Side chains of an antibody Fv against a YdhG-like protein

The target is a YdhG-like domain-containing protein from Propionibacteriaceae: MAENKPQTVDEYVESVPAASREHFDELRRLARESLPAATEVLGYGILGYQVPGRKGRAYISGWRDHVAIYPIPGDDELAAELAPFQRGKGTLWFTLTEPLPAELIRRTLRALLG

The starting Fv, with its heavy and light chains each numbered sequentially, is: VH: QVQLVQSGAEVKKPGSSVKVSCKASGYTSEDYIFSWVRQAPGQGLEYLGIILLYDGLTNYNEKFKGRVTITADKSTSTAYMELSSLRSEDTAVYYCARQGPPGYYDDDDSAVWGQGTMVTVSS VL: DVVMTQSPLSLPVTLGQPASISCRSSQSLVDGNTLAQLYWFQQRPGQSPRRLIYEVSDRASGVPDRFSGSGSGTDFTLKISRVEAEDVGVYYCMQRDFWSWTFGQGTKLEIK

A model of the two together, with the target as the first chain:
Amino acid sequence: MAENKPQTVDEYVESVPAASREHFDELRRLARESLPAATEVLGYGILGYQVPGRKGRAYISGWRDHVAIYPIPGDDELAAELAPFQRGKGTLWFTLTEPLPAELIRRTLRALLG
Amino acid sequence: QVQLVQSGAEVKKPGSSVKVSCKASGYTSEDYIFSWVRQAPGQGLEYLGIILLYDGLTNYNEKFKGRVTITADKSTSTAYMELSSLRSEDTAVYYCARQGPPGYYDDDDSAVWGQGTMVTVSS
Amino acid sequence: DVVMTQSPLSLPVTLGQPASISCRSSQSLVDGNTLAQLYWFQQRPGQSPRRLIYEVSDRASGVPDRFSGSGSGTDFTLKISRVEAEDVGVYYCMQRDFWSWTFGQGTKLEIK
Repeated sequence: MAENKPQTVDEYVESVPAASREHFDELRRLARESLPAATEVLGYGILGYQVPGRKGRAYISGWRDHVAIYPIPGDDELAAELAPFQRGKGTLWFTLTEPLPAELIRRTLRALLG
Repeated sequence: QVQLVQSGAEVKKPGSSVKVSCKASGYTSEDYIFSWVRQAPGQGLEYLGIILLYDGLTNYNEKFKGRVTITADKSTSTAYMELSSLRSEDTAVYYCARQGPPGYYDDDDSAVWGQGTMVTVSS
Repeated sequence: DVVMTQSPLSLPVTLGQPASISCRSSQSLVDGNTLAQLYWFQQRPGQSPRRLIYEVSDRASGVPDRFSGSGSGTDFTLKISRVEAEDVGVYYCMQRDFWSWTFGQGTKLEIK
């Protein structure tokens, strides 16, 4: 029986659609650079980051038409800067037709877990 | 508006297979996630699996242990669910449902259910 | 795997009175609303399920404001401020991640 749900980080990363590959790999690089103490984990079937001994996780994902970060950081000024990318209550949505806003993303990831 | 229309009721013998279709109609320019859910008479809702329409990626409820297969035809916006080695306890109404990708805001086109397909398994 | 547990499973209510249905997940839905794919569905007798609440607390289009959802972490609640005759049916909470849906057992709401 075929089961496509990824079971490991490597399986998830390999499953990311070709259309978002470049953006997703850049997002993953930014996360690793911004969160050197974090480990990569599989959560909700996507790529998560957690720092041992600290509460909370951040997640990144790649889809056919976007890449995403979860959740929204609690800092009010940063959340206001992120508003153009927010979808729903907890999703930061980034189109594949624009470069990732790398410095904003670094600040976001550090606010979430840094 | 998107509507989901399912194939008609089926009566099957134990040990056979059934294939239920679910066609999305209306304007649909996005990748769909189709989910399949069943409900035995007098029972609650039970998840069977999903398919991402364009990628063909699937996930199945482990309870069905390889008896369920979900496929899709992108050109007709149709998903299919096949259940094999049917037993009397598979008698149920089978529903498809559509949702948008995770992280999109909800709107009138995002989460709809089909009308259901009764599958009766009897000797 | 996540297990969703509803309470009560049967809920007789006097017409016009409030009703409350609890749903508990076996695992926290991380950071409250982060991946908070917690839904409430209503199934009237003989009908397909219909979405009432998405993202814990947001009412779906066409759902009366007497329905409200709340909760975080592992504990979630659907409230009906004043039960009406058309509210009879079974109510399900549901959690999803990116790959699967998990339903609660259902709560049958009846007018006594």

All structures and outcomes here are computed predictions, and none has been measured in the laboratory.

What happens with D to L at light position 97, where the aspartate forms a salt bridge with target K5 and rests against target Y44? The variant is predicted to bind worse, so the starting design remains the incumbent, the best so far. No reliable pose emerges, but leucine cannot pair with a charge, which may explain the loss.

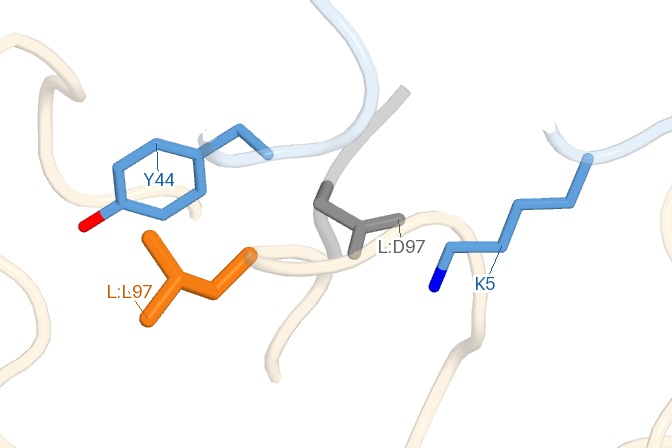
Light D to L at position 97 near target K5 and Y44, with the old side chain gray, the new one orange and target residues blue. Throughout, dashed lines are the polar contacts of just the one model drawn; the text goes by what most predictions agree on, which may be fewer bonds.

Heavy G103 only grazes target T91, so how does G to K at position 103 fare? It underperforms badly in silico and is dropped. The complex cannot be modelled with confidence; perhaps a positive charge is hard to accommodate here.

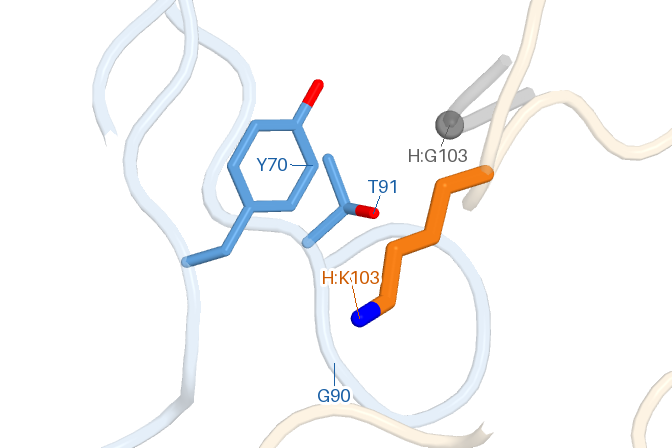
Heavy G to K at position 103, overlaid on the earlier pose near target Y70, G90 and T91.

And G to L at heavy position 103, replacing that same glycine beside target T91? Predicted binding is about unchanged, and the incumbent stays. In a shifted pose, leucine lies against target Y44 and Y70, while other contacts come and go. Size alone therefore seems an unlikely explanation for the lysine result.

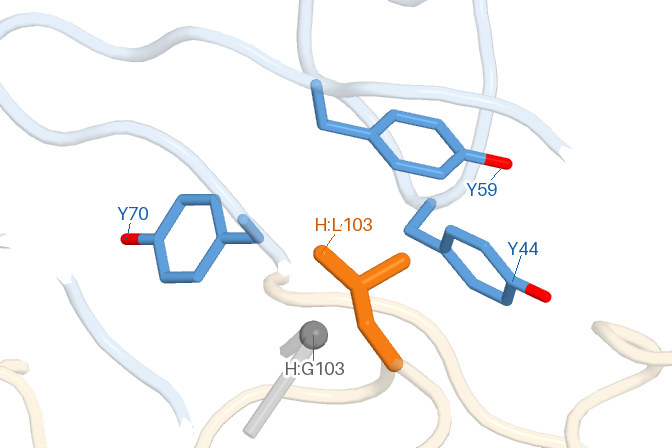
Heavy G to L at position 103, with target Y44, Y59 and Y70.

Light F98 nestles among target Y44, I46, W63 and Y70. What does D in its place do? F to D at position 98 is predicted to bind worse and is set aside. There is no dependable pose, but a carboxylate probably suits these largely nonpolar neighbours poorly.

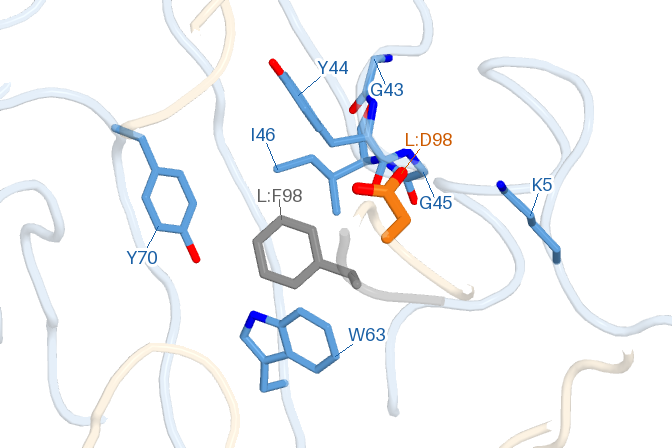
Light F to D at position 98, overlaid on the earlier pose near target Y44, I46, W63 and Y70.

What about F to I at light position 98, among those same neighbours? This variant outperforms the start in silico and becomes the incumbent. Isoleucine keeps contact with target I46 and W63, heavy P101 now meets target W63 and H66, and the backbone of heavy S29 hydrogen-bonds to target R64. Light D97 loses its salt bridge, which thus appears dispensable, and light W99 lets go of target G45. A smaller hydrophobic side chain may let the heavy loops settle closer.

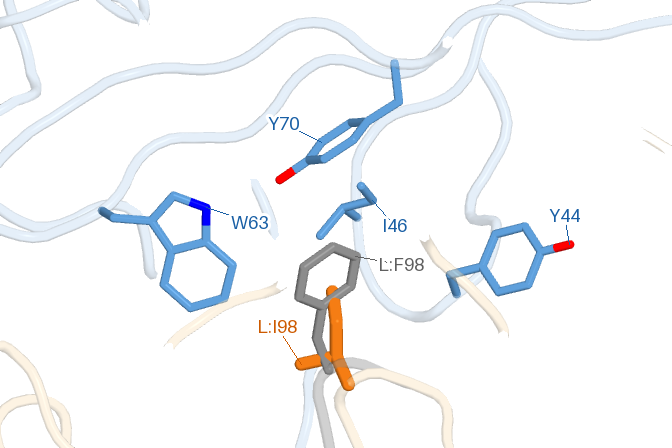
Light F to I at position 98, with target Y44, I46, W63 and Y70.

Heavy P101 now touches target W63 and H66, while light E55 lies against target K89 and hydrogen-bonds with it. What follows from P to Y at heavy position 101 together with E to D at light position 55? The pair is predicted to bind worse, and neither swap is kept. The Fv sits differently, with the tyrosine against target Y70 and the aspartate just brushing target Y44. Losing either set of old contacts could be responsible.

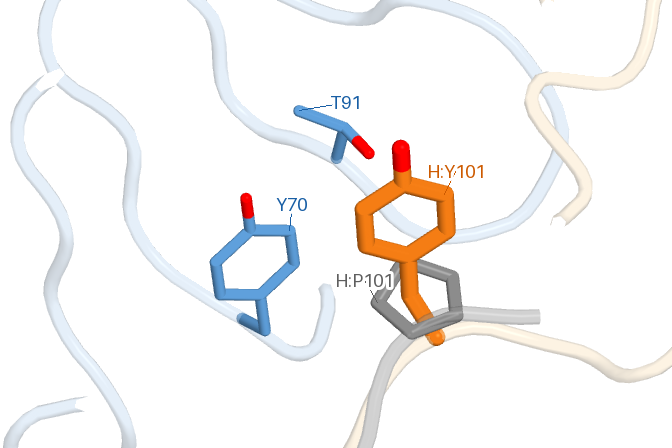
Heavy P to Y at position 101, with target Y70 and T91.

Light T34 contacts target K89 and G90 and hydrogen-bonds to T91, and light W99 covers target K5 and P6. How do T to W at position 34 and W to L at position 99 fare together? They underperform by a wide margin in silico, leaving the incumbent in place. Neither new residue holds a steady contact, and the pose shifts, breaking heavy-chain hydrogen bonds to target K5 and R64. One side chain may be too large and the other too small, but their effects cannot be separated.

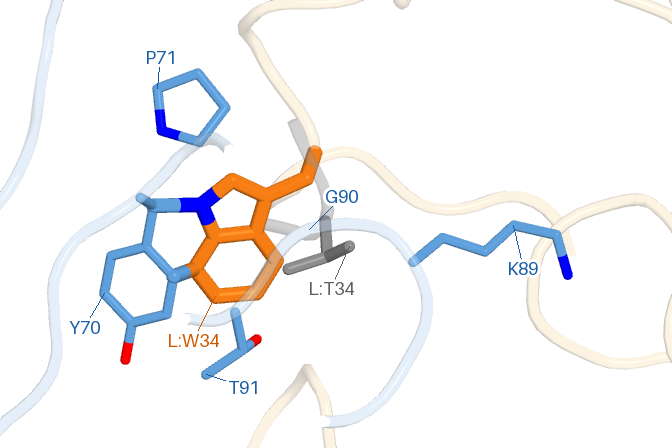
Light T to W at position 34, with target Y70, P71, K89, G90 and T91.

What does E to D at light position 55 do alone, given the glutamate's hydrogen bonds with target K89? The variant is predicted to bind far worse and is discarded. Aspartate still touches K89 and forms a salt bridge with it, but those hydrogen bonds are gone, as is the contact of light T34 with target G90. New heavy-chain salt bridges to target R64 do not compensate. Since the charge is unchanged, reach and geometry probably matter here.

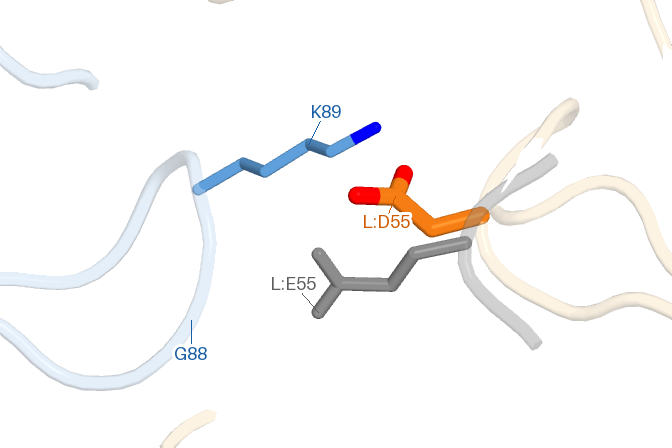
Light E to D at position 55, with target G88 and K89.

Heavy S29 hydrogen-bonds to target R64 through its backbone, so what comes of S to D at position 29? It underperforms in silico, and serine stays. The aspartate ends up by target G88, hydrogen-bonded to the backbone of K89 in a different pose. The added charge may favor a poorer overall arrangement.

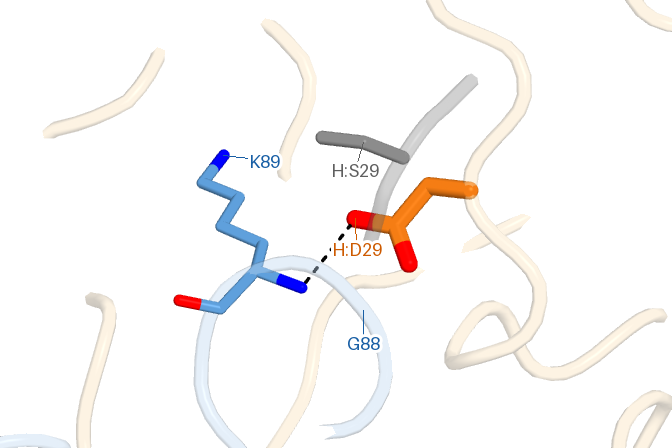
Heavy S to D at position 29, with target G88 and K89.

Heavy D55 has only a glancing contact with target P17. Does D to N at position 55 matter? It is predicted to bind better and takes over as the incumbent. Asparagine merely skims target S15, so its own contacts do not explain the gain. Elsewhere, heavy E30 gains a salt bridge with target R64 and heavy D31 meets target W63, while some other contacts with those two target residues lapse. Removing the charge may help the neighbouring loop resettle.

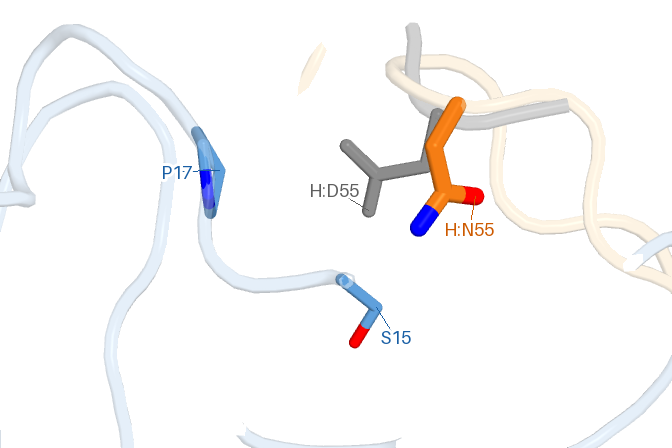
Heavy D to N at position 55, with target S15 and P17.

Heavy I33 has no lasting contact with the target, whereas heavy Y54 leans on target P17 and W63. What about I to F at position 33 with Y to I at position 54? This variant strongly outperforms the incumbent in silico, and both swaps carry forward. The phenylalanine and heavy L52 now press against target W63, while the isoleucine touches target P17 and R64. Better packing around the tryptophan is a plausible reason, though neither swap can be credited alone.

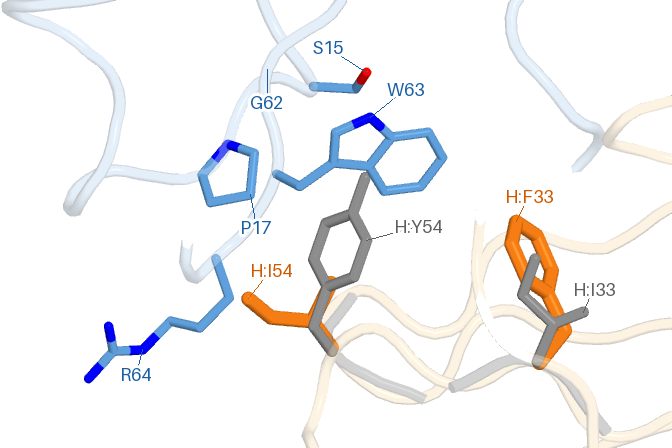
Heavy I to F at position 33 and Y to I at position 54, with target P17, W63 and R64.

Light L35 sits among target Y44, I46, Y59 and Y70. How is L to K at position 35 received? The variant is predicted to bind worse, so leucine remains. Lysine finds no stable contact, probably because its charge prefers water to this hydrophobic patch.

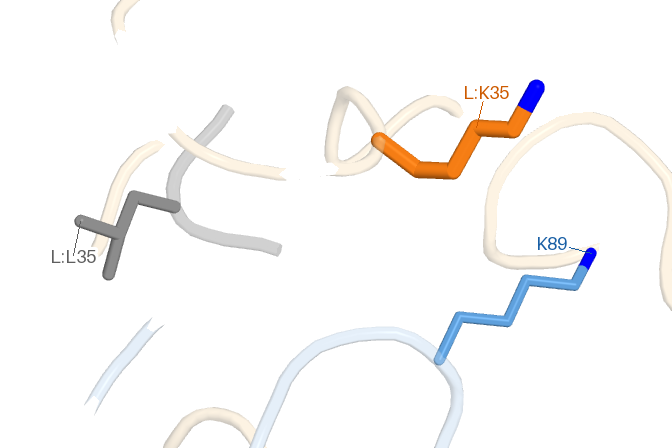
Light L to K at position 35, with target K89.

Heavy E30 by now only brushes target R64, while light T34 touches target G90 and hydrogen-bonds to T91. What results from E to D at heavy position 30 plus T to G at light position 34? The combination underperforms in silico and is dropped. Aspartate makes a salt bridge with R64, but glycine scarcely reaches G90 and loses the T91 bond, and heavy L52 parts from target W63. The missing threonine may be the cost, although neither swap is tested alone.

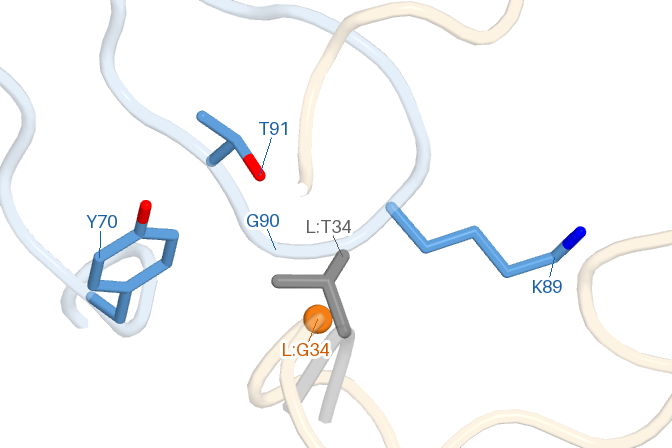
Light T to G at position 34, with target Y70, K89, G90 and T91.

Heavy Y104 hydrogen-bonds to target D65 and lies against H66. What does Y to S at position 104 change? The variant roughly ties in silico, and the incumbent is retained. Serine only grazes target W93, while heavy P102 regains contact with target W63, perhaps offsetting what the tyrosine supplied.

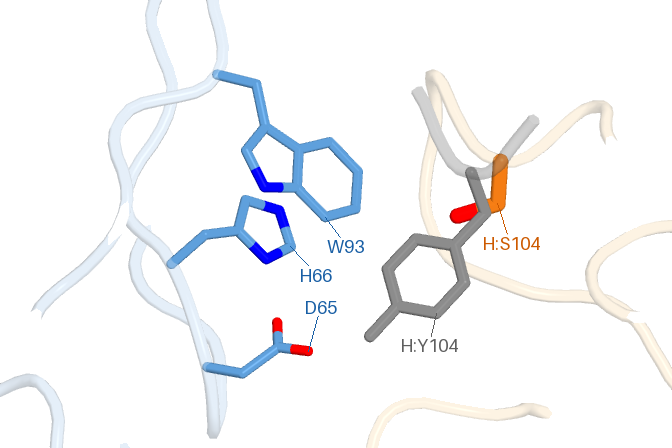
Heavy Y to S at position 104, with target D65, H66 and W93.

The best design overall is predicted to bind far better than the start. It carries F to I at light position 98 and, in the heavy chain, I to F at position 33, Y to I at position 54 and D to N at position 55: VH: QVQLVQSGAEVKKPGSSVKVSCKASGYTSEDYFFSWVRQAPGQGLEYLGIILLINGLTNYNEKFKGRVTITADKSTSTAYMELSSLRSEDTAVYYCARQGPPGYYDDDDSAVWGQGTMVTVSS VL: DVVMTQSPLSLPVTLGQPASISCRSSQSLVDGNTLAQLYWFQQRPGQSPRRLIYEVSDRASGVPDRFSGSGSGTDFTLKISRVEAEDVGVYYCMQRDIWSWTFGQGTKLEIK

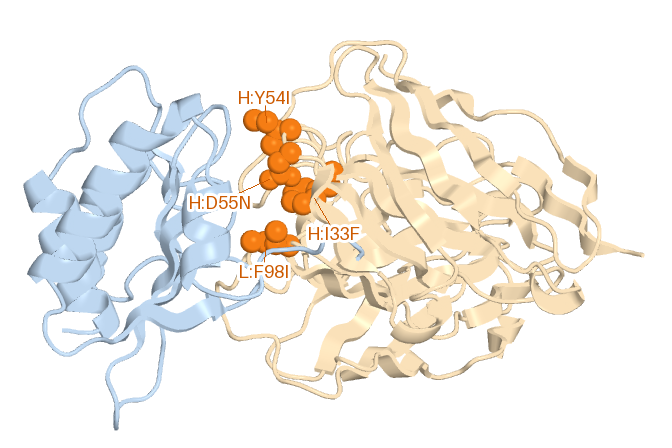
The final complex, with the target pale blue, the binder pale orange and side chains that differ from the start as orange spheres.

What, then, does this target want? The predictions favor well-fitted hydrophobic side chains around target W63 and the nearby patch of Y44, I46, Y59 and Y70: leucine at light 35, isoleucine at light 98, and phenylalanine at heavy 33 paired with isoleucine at heavy 54. Along the target loop from G88 to T91, they favor hydrogen bonding from glutamate at light 55 and probably threonine at light 34. Tryptophan at light 99 may help over target K5 and P6. They prefer neutral asparagine at heavy 55 and aspartate over leucine at light 97, while tolerating leucine at heavy 103 and serine at heavy 104.

They disfavor lysine at light 35 or heavy 103, aspartate at light 98 or heavy 29, and a shorter acid at light 55. In these models, an extra salt bridge is no guarantee of better binding when packing and hydrogen bonds are lost along the way.